Shaping a minibinder against a cotton Ty3 capsid-like protein

The target is a Ty3 transposon capsid-like protein domain-containing protein from Gossypium (cotton), and the sequence shown may be just one domain of it. The binder is an 80-residue minibinder that meets it with two helices.

Target sequence: MYARGIREHFGTDSFIDPMTELVILKQHGSVDQFHDGFLSLLNLLNLPEQHALSIFISNLKTEIGQYLKLFKPQTLVEGYNLARQVKNIVLGQVKKGFTVGSASSSS

Starting binder: SELEELEAEELRLEVRIRILRAGIKLQRQWYRENLRALRAGDREARRRKAEIRESIRDAKRIIRRLKRRLRRVRRRIRAQ

Predicted structure:
Amino acid sequence: MYARGIREHFGTDSFIDPMTELVILKQHGSVDQFHDGFLSLLNLLNLPEQHALSIFISNLKTEIGQYLKLFKPQTLVEGYNLARQVKNIVLGQVKKGFTVGSASSSS
Amino acid sequence: SELEELEAEELRLEVRIRILRAGIKLQRQWYRENLRALRAGDREARRRKAEIRESIRDAKRIIRRLKRRLRRVRRRIRAQ
């Protein structure tokens, strides 16, 4: 009884388990912000790169992750570089194109 | 409007095709950078080359499908 209470109490410190945080970390904003957050958590862990890469791909925005699943990068560097190229192509099209108006589709 | 929806679809298809082409270009760059390992018969490099060839084939198949859809969308834009 006593040992269980102590173990649970220590597990609830101010820093949540880095592995749990890594698994639930999703891309909501930029690829760069996601990558920086991902690396910060990964540095707290002793995780083989191929497992880390699988989590990284899974937690990107769905469309970006699909391209990485297709091209099957072998390292985090390769995966991040491809994800950045996806971002850069998308941003380049927005700058060149008229913003065609998700707003007009709401009417 | 219907035209604005078609133009948004056109842009989305163009972006997807460009992304796939960029991925193929990166895969071909890998081959050039790893030519020595391939010539030496490195087993890991051979395995990766085979994966890359498959990935490029799959990407080209997707590009062909997207180009067909892109042509249909562009035709509808011209017809208003």

The site is mostly helical. It includes the target's aromatic Tyr67 and Phe71, aliphatic residues such as Leu70, Leu82, Val86 and Ile89, and polar or charged ones such as Glu78, Asn81, Gln85, Gln93 and Lys96. A loop contributes Lys72, Pro73 and Gln74.

All structures and binding outcomes here are computed by a structure prediction model, not measured. Each design mutates the best binder so far, called the incumbent, and is compared with it.

Design 1. What does L26M, in the binder's first helix, do?

Result: A predicted gain. Leu26 only grazes target Leu82 and Gln85, whereas methionine settles against both and reaches Asn81 too. Its longer, unbranched side chain probably follows this surface more easily. L26M is carried forward.

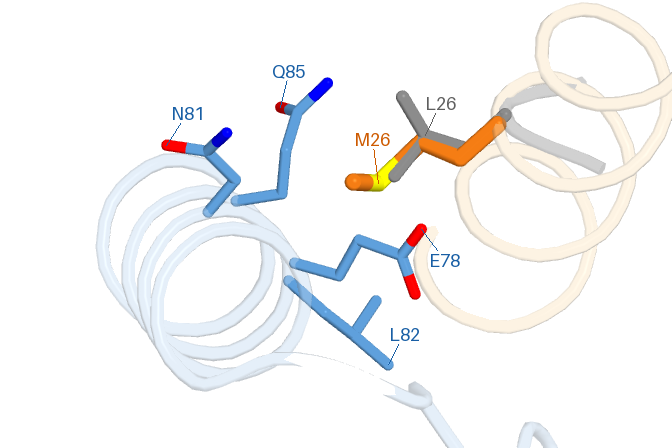
L26M beside target Glu78, Asn81, Leu82 and Gln85, with the old side chain in gray, the new one in orange and target residues in blue. In every panel, a dashed line is a polar contact in that particular model; some don't hold up in repeat predictions, and the text doesn't count them.

Design 2. What follows from R12P/L66D, one mutation in each helix?

Result: The design is more likely to bind, by the model, and becomes the incumbent. Neither position holds a steady contact with the target before or after. Elsewhere, binder Arg16 now rests on target Tyr67, while binder Met26 loses target Gln85. These changes do not clearly explain the gain, especially as proline usually strains a helix, and neither mutation can be credited alone.

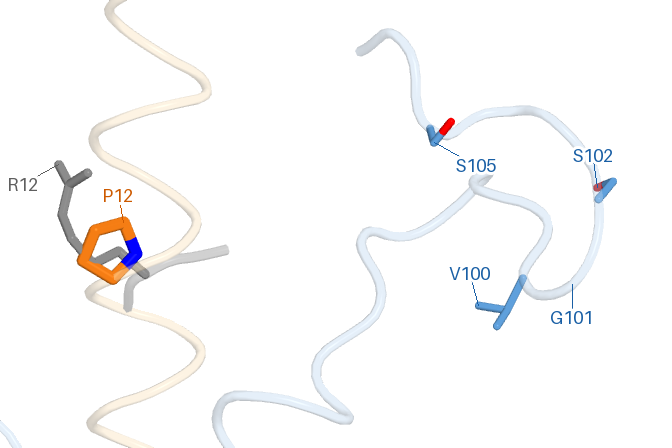
R12P, with target Val100, Gly101, Ser102 and Ser105.

Design 3. How does R18E, a charge reversal in the first helix, fare?

Result: Predicted binding is about the same. Arg18 lies against target Gln93, while glutamate hydrogen-bonds to that residue and leans on target Ile89. The exchange appears even, and the incumbent stays.

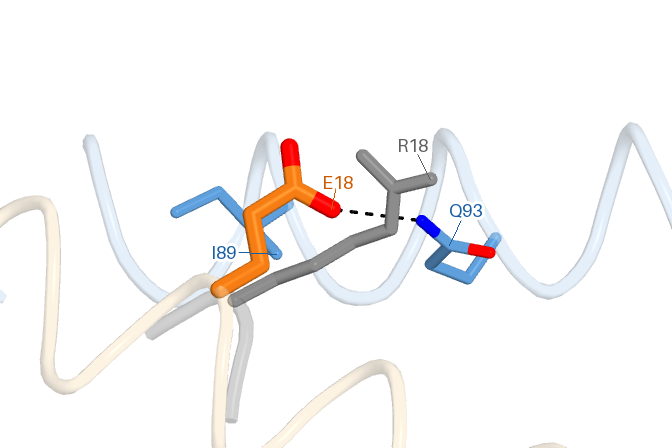
R18E, with target Ile89 and Gln93.

Design 4. What happens with R16D/I24L/E51N, spread over both helices?

Result: This design is predicted to bind more tightly. Asp16 hydrogen-bonds to target Tyr67, where arginine simply packed, and a short carboxylate is a natural partner for a tyrosine hydroxyl. Leu24 touches target Phe71 more lightly than isoleucine did. In the second helix, Asn51 lies against target Lys72, replacing glutamate's faint contact with target Gln74.

Binder Trp30 also comes to rest on target Phe71 and Pro73, and binder Met26 regains target Gln85. Any of these changes could contribute, and all three mutations pass into the new incumbent.

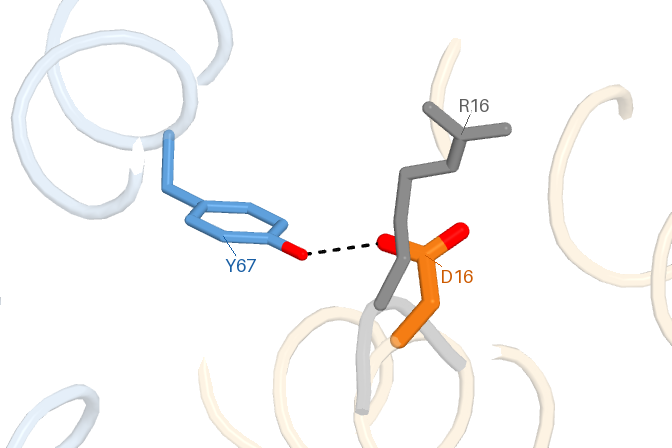
R16D, with target Tyr67.

Design 5. Does E14D, which shortens an acid in the first helix, matter?

Result: The model sees no real change in binding. Glu14 has no lasting target contact and aspartate merely brushes target Gln93, so the position seems peripheral. The incumbent keeps Glu14.

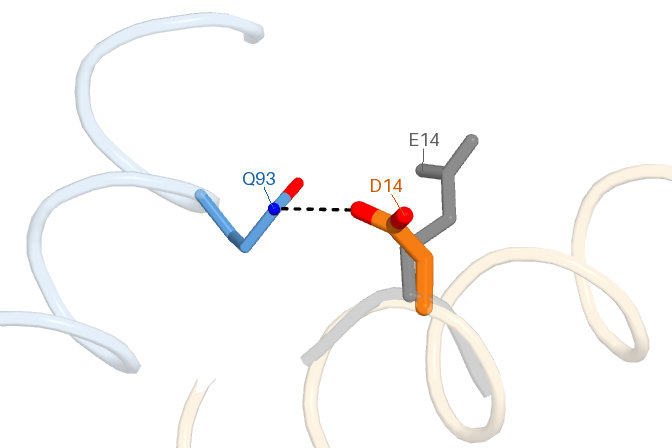
E14D, with target Gln93.

Design 6. What is the effect of I19E/L20E/E54Q, which adds acids to the first helix and removes one from the second?

Result: A large predicted loss. In the incumbent, Ile19 nestles against target Tyr67, Val86 and Ile89, Leu20 covers target Tyr67 and Phe71, and Glu54 forms a salt bridge with target Lys72. The model cannot place the variant reliably, so its contacts are unknown. The cost of burying carboxylates on a hydrophobic patch is a likely cause, though giving up the salt bridge may add to it.

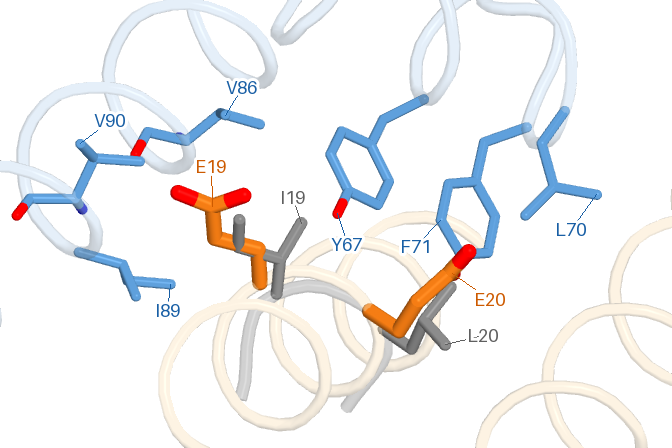
I19E/L20E, with the variant laid onto the earlier design's pose, beside target Tyr67, Leu70, Phe71, Val86, Ile89 and Val90.

Design 7. What does Q27R do in the first helix?

Result: The design is much less likely to bind, by the model. Like Gln27, arginine packs against target Phe71 and hydrogen-bonds to its backbone, and it adds a salt bridge to target Glu78. However, the binder shifts, and its Trp30 leaves target Phe71 and Pro73 for Gln74 and a hydrogen bond to Glu78. The new polar contacts apparently do not repay the disruption of fitting in a longer side chain.

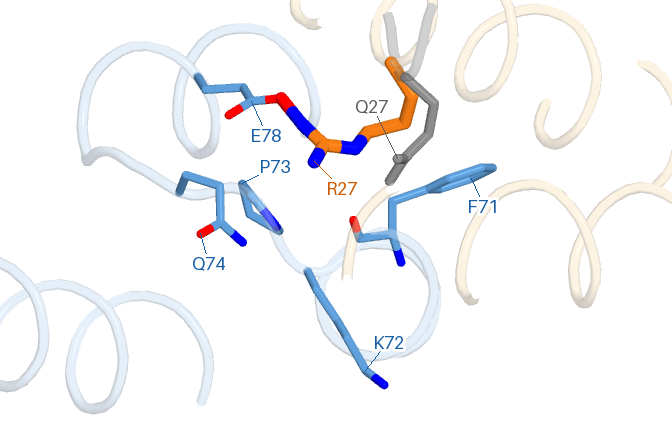
Q27R, with target Phe71, Lys72, Pro73, Gln74 and Glu78.

Design 8. How does the first-helix pair L20F/Q27S compare?

Result: Predicted binding is far weaker. No dependable arrangement of the complex emerges, so any explanation is tentative. Phenylalanine may crowd target Tyr67 and Phe71 where leucine fitted, and serine may be too short for glutamine's hydrogen bond to the Phe71 backbone.

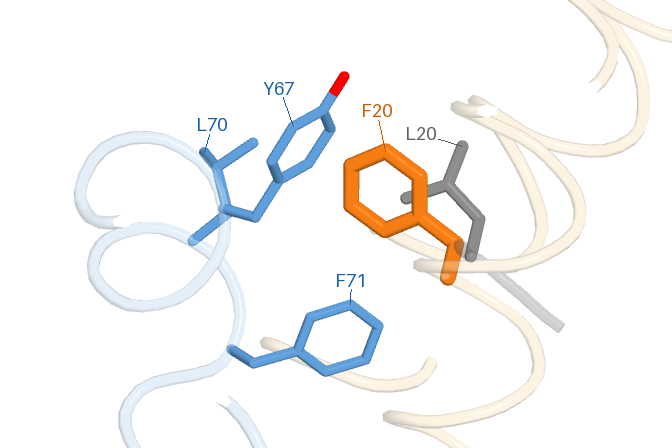
L20F, with target Tyr67, Leu70 and Phe71.

Design 9. What comes of A22G/L24V/I62V, which trims side chains on both helices?

Result: A predicted loss. Ala22 sits against target Gln85, which glycine hardly reaches, and glycine also tends to loosen helices. Val24 presses on target Phe71 more than leucine did, but binder Trp30 loses target Phe71 and Pro73. Binder position 62 skims target Leu70 either way. The mutations' shares cannot be separated here.

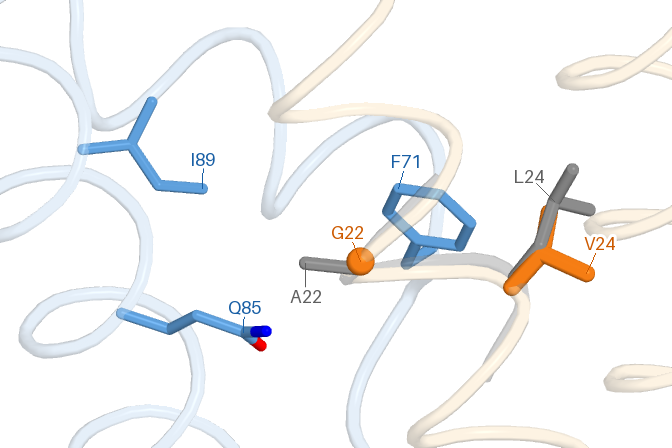
A22G/L24V, with target Phe71, Gln85 and Ile89.

Design 10. Does R18K, which keeps the positive charge, make a difference?

Result: The prediction is essentially level. Both side chains rest on target Ile89 and sit near the like charge of target Lys96. Lysine adds contact with target Gln93 to no evident benefit, and Arg18 stays.

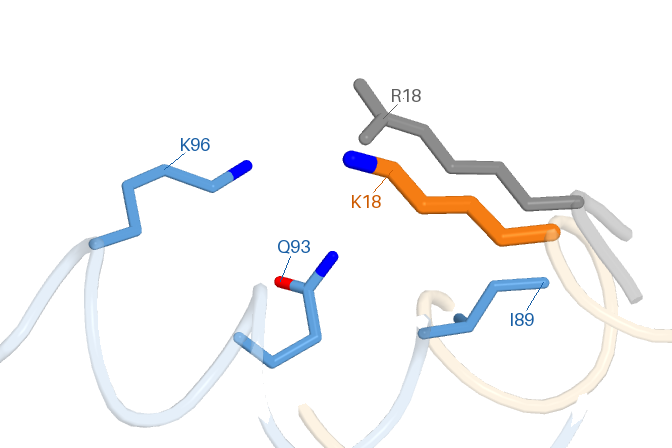
R18K, with target Ile89, Gln93 and Lys96.

Design 11. What about Q27V/W30Y/E33K, on successive turns of the first helix?

Result: The design is predicted to bind more weakly. Val27 still meets target Phe71, but its side chain cannot hydrogen-bond to the backbone. Tyr30 lies on target Gln74 and Glu78, where tryptophan covered Phe71, Pro73 and Glu78. Lys33 removes an acid from near target Glu78 but finds no steady partner.

Binder Met26 also trades target Asn81 and Gln85 for Glu78, and binder Glu54 loses its salt bridge. Together these losses seem to outweigh any relief from charge repulsion.

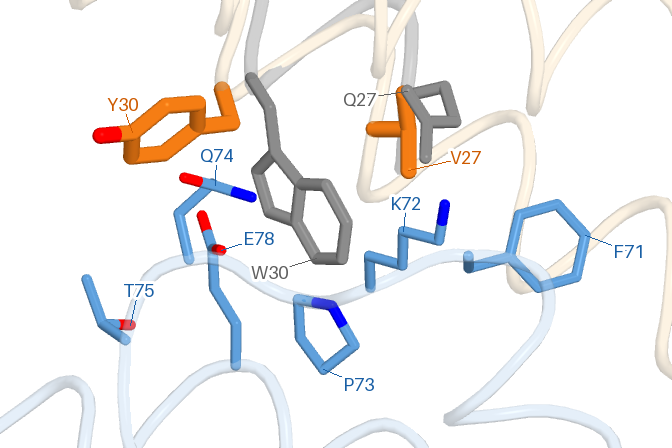
Q27V/W30Y, with target Phe71, Lys72, Pro73, Gln74, Thr75 and Glu78.

Design 12. How does an aromatic ring fare at position 18, with R18Y?

Result: It brings a large predicted loss. Tyrosine keeps arginine's contact with target Ile89 and removes the like charge near target Lys96, while binder Ile62 gains packing on target Leu70. The contacts do not explain this outcome. Since lysine and glutamate are tolerated, the position may prefer a flexible, charged side chain to a rigid ring.

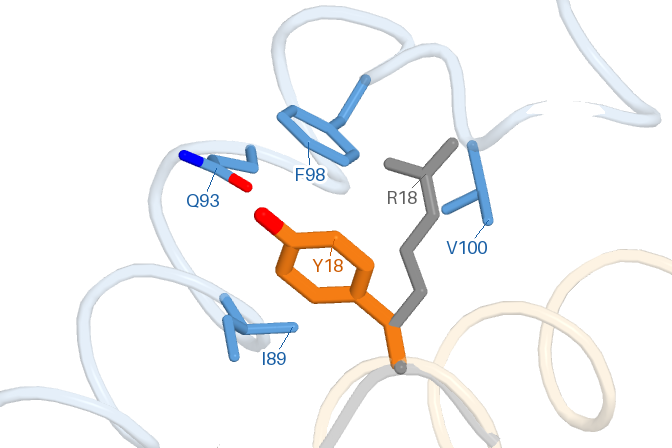
R18Y, with the old binder laid onto the new pose, beside target Ile89, Gln93, Phe98 and Val100.

Design 13. What happens when D16S/E54D alters an acid on each helix?

Result: Binding is far less likely, by the model. Ser16 scarcely reaches target Tyr67, so aspartate's hydrogen bond is gone, and Asp54 fails to keep glutamate's salt bridge with target Lys72. Binder Ser55 also loses its hydrogen bond to the backbone of target Leu70, although binder Ile62 gains contact there. Both replacements may simply be too short, but either could dominate.

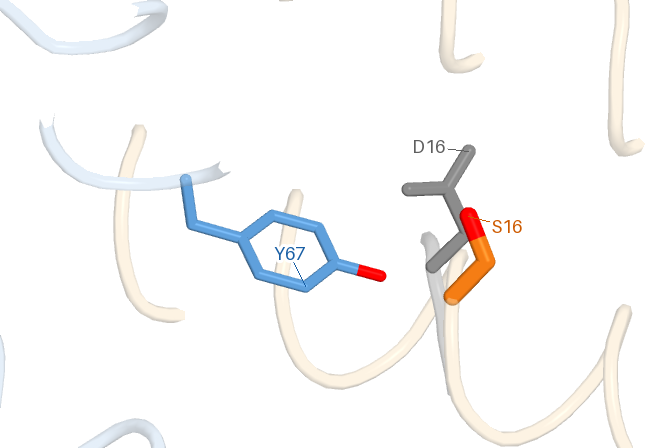
D16S, with target Tyr67.

Design 14. What does L11F/R18K/Q27R do along the first helix?

Result: The design is predicted to bind much more weakly. Phe11 lies on target Gln93 as leucine did, Lys18 meets target Gln93 in place of Ile89, and Arg27 keeps glutamine's contacts with target Phe71. Yet binder Met26, Trp30 and Glu54 lose target Gln85, Phe71 and Lys72, respectively. Q27R is the leading suspect, since alone it is very costly in the model while R18K alone is neutral.

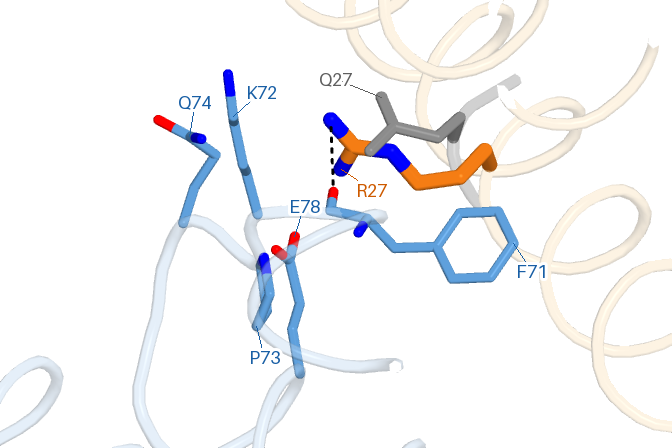
Q27R, with target Phe71, Lys72, Pro73, Gln74 and Glu78.

Design 15. How does V15A/M26F fare, shrinking one first-helix residue and enlarging another?

Result: Predicted binding falls sharply. Ala15 retains valine's contact with target Gln93. Phe26 meets target Glu78 instead of methionine's partners Asn81, Leu82 and Gln85, and binder Trp30 comes away from target Phe71, Pro73 and Glu78. The stiff ring may displace the tryptophan one turn along, though a cost from V15A cannot be excluded.

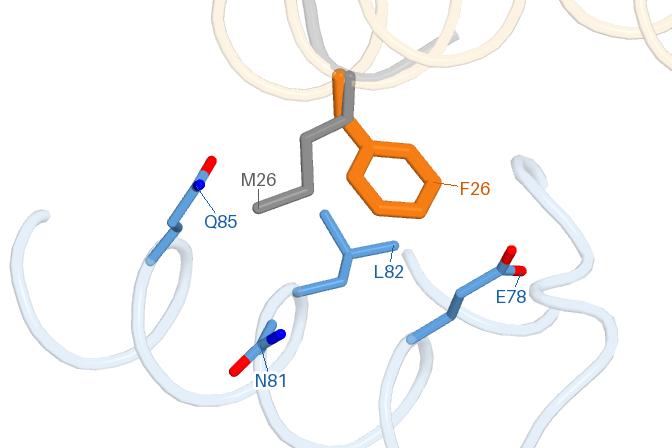
M26F, with target Glu78, Asn81, Leu82 and Gln85.

Design 16. What follows from I19L/W30Y/I62L, which keeps each residue's chemical class?

Result: A large predicted loss, with no trustworthy placement on the target. In the incumbent, Ile19 fits against target Tyr67, Val86 and Ile89, Trp30 spans target Phe71, Pro73 and Glu78, and Ile62 only brushes target Leu70. Altered branching at 19 or a smaller ring at 30 could spoil the fit, which suggests that shape matters as well as hydrophobicity.

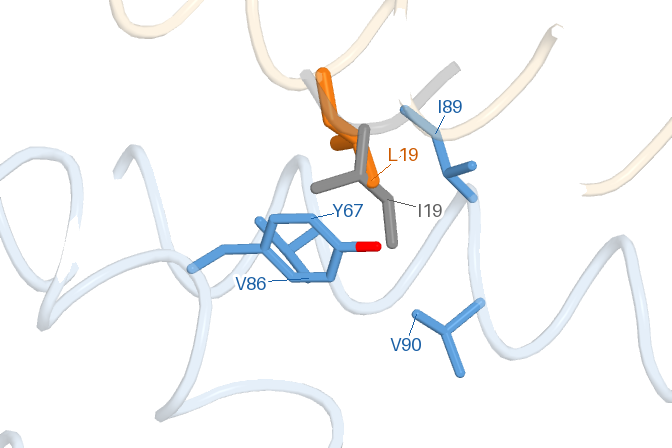
I19L, with target Tyr67, Val86, Ile89 and Val90.

Design 17. What does L24V do on its own?

Result: The design is less likely to bind, by the model. Valine makes fuller contact with target Phe71 than leucine does, but binder Trp30 loses target Phe71, Pro73 and Glu78. This echoes design 9, and mirrors design 4, where Trp30 gains contacts as Ile24 gives way to leucine. A beta-branched residue at 24 may keep the tryptophan from seating.

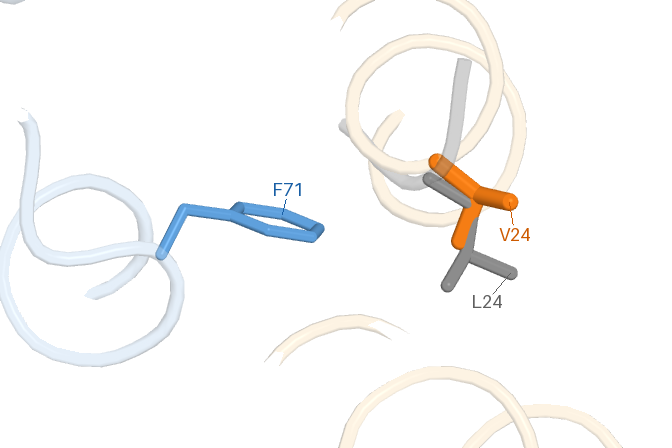
L24V, with target Phe71.

Design 18. How does R18E behave now that the mutations of design 4 are present?

Result: Predicted binding is again about unchanged. Glutamate keeps contact with target Ile89, hydrogen-bonds to target Gln93 and removes the like-charge pairing with target Lys96. That repulsion appears to cost little, perhaps because water screens it. The incumbent stays.

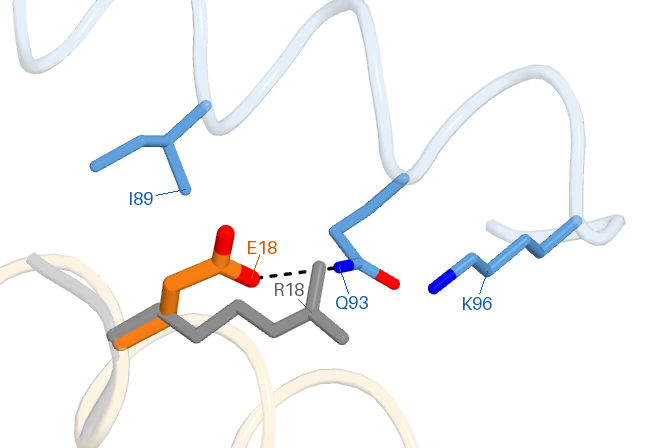
R18E, with target Ile89, Gln93 and Lys96.

Design 19. What is the effect of L24F/R48K/A59M, across both helices?

Result: Much weaker binding is predicted. Phe24 lacks even leucine's light touch on target Phe71. Lys48 preserves arginine's contact with target Gln74 and salt bridge to Glu78, and Met59 meets target Phe71 as alanine did. Binder Ile62 gains contact with target Leu70, but binder Leu20 and Gln27 stop packing against target Phe71, and binder Met26 loses target Asn81. Added bulk at 24 or 59 plausibly disturbs the fit around Phe71.

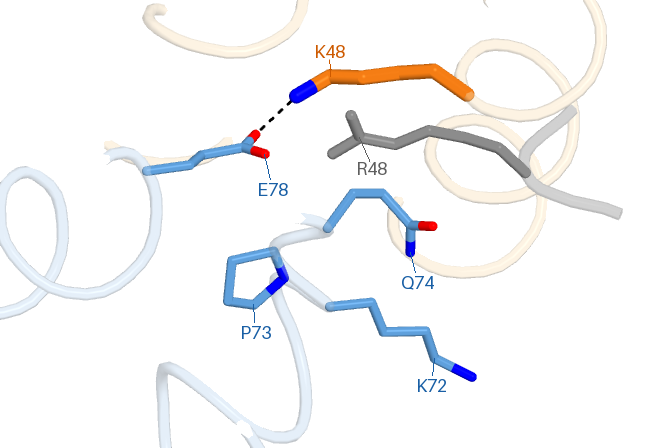
R48K, with target Lys72, Pro73, Gln74 and Glu78.

The best binder overall is design 4, which carries R12P/R16D/I24L/L26M/E51N/L66D. By the model it is far more likely to bind than the start, and its interface is predicted with confidence.

Final binder: SELEELEAEELPLEVDIRILRAGLKMQRQWYRENLRALRAGDREARRRKANIRESIRDAKRIIRRDKRRLRRVRRRIRAQ

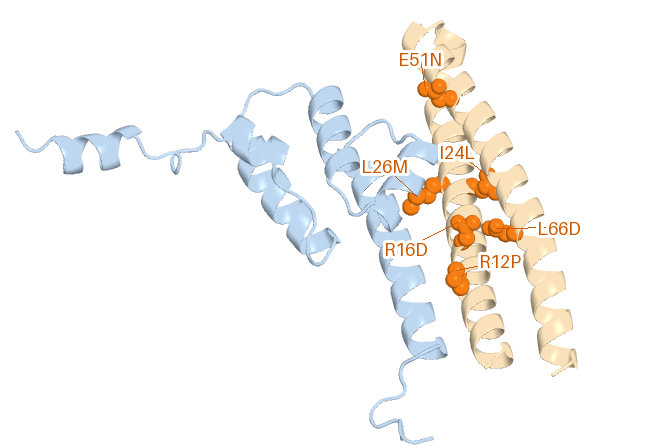
The whole final complex, with the target in pale blue, the binder in pale orange and side chains that differ from the start as orange spheres.

For this target, the predictions favor a closely fitted hydrophobic center. Binder Ile19 and Leu20 cover the patch formed by target Tyr67, Phe71, Val86 and Ile89. A flexible methionine at binder position 26 follows target Asn81, Leu82 and Gln85, and a broad tryptophan at 30 spans target Phe71, Pro73 and Glu78. Leucine at 24 and a small alanine at 59 appear to leave the packing around Phe71 undisturbed.

They also favor polar residues of suitable reach: binder Gln27 and Ser55 for the backbones of target Phe71 and Leu70, Asp16 for target Tyr67, and Arg48 and Glu54 for salt bridges with target Glu78 and Lys72. Many of these preferences are inferred from contacts or combined mutations. Binder position 14 accepts either acid, and 18 accepts arginine, lysine or glutamate.

Single mutations argue, in the model, against arginine at binder position 27, tyrosine at 18 and valine at 24. Combined ones caution against acids at 19 and 20, shorter side chains at 16 and 54, and added bulk at 20, 24, 26 or 59. A new contact is seldom predicted to help when it comes at the expense of the packing around target Phe71.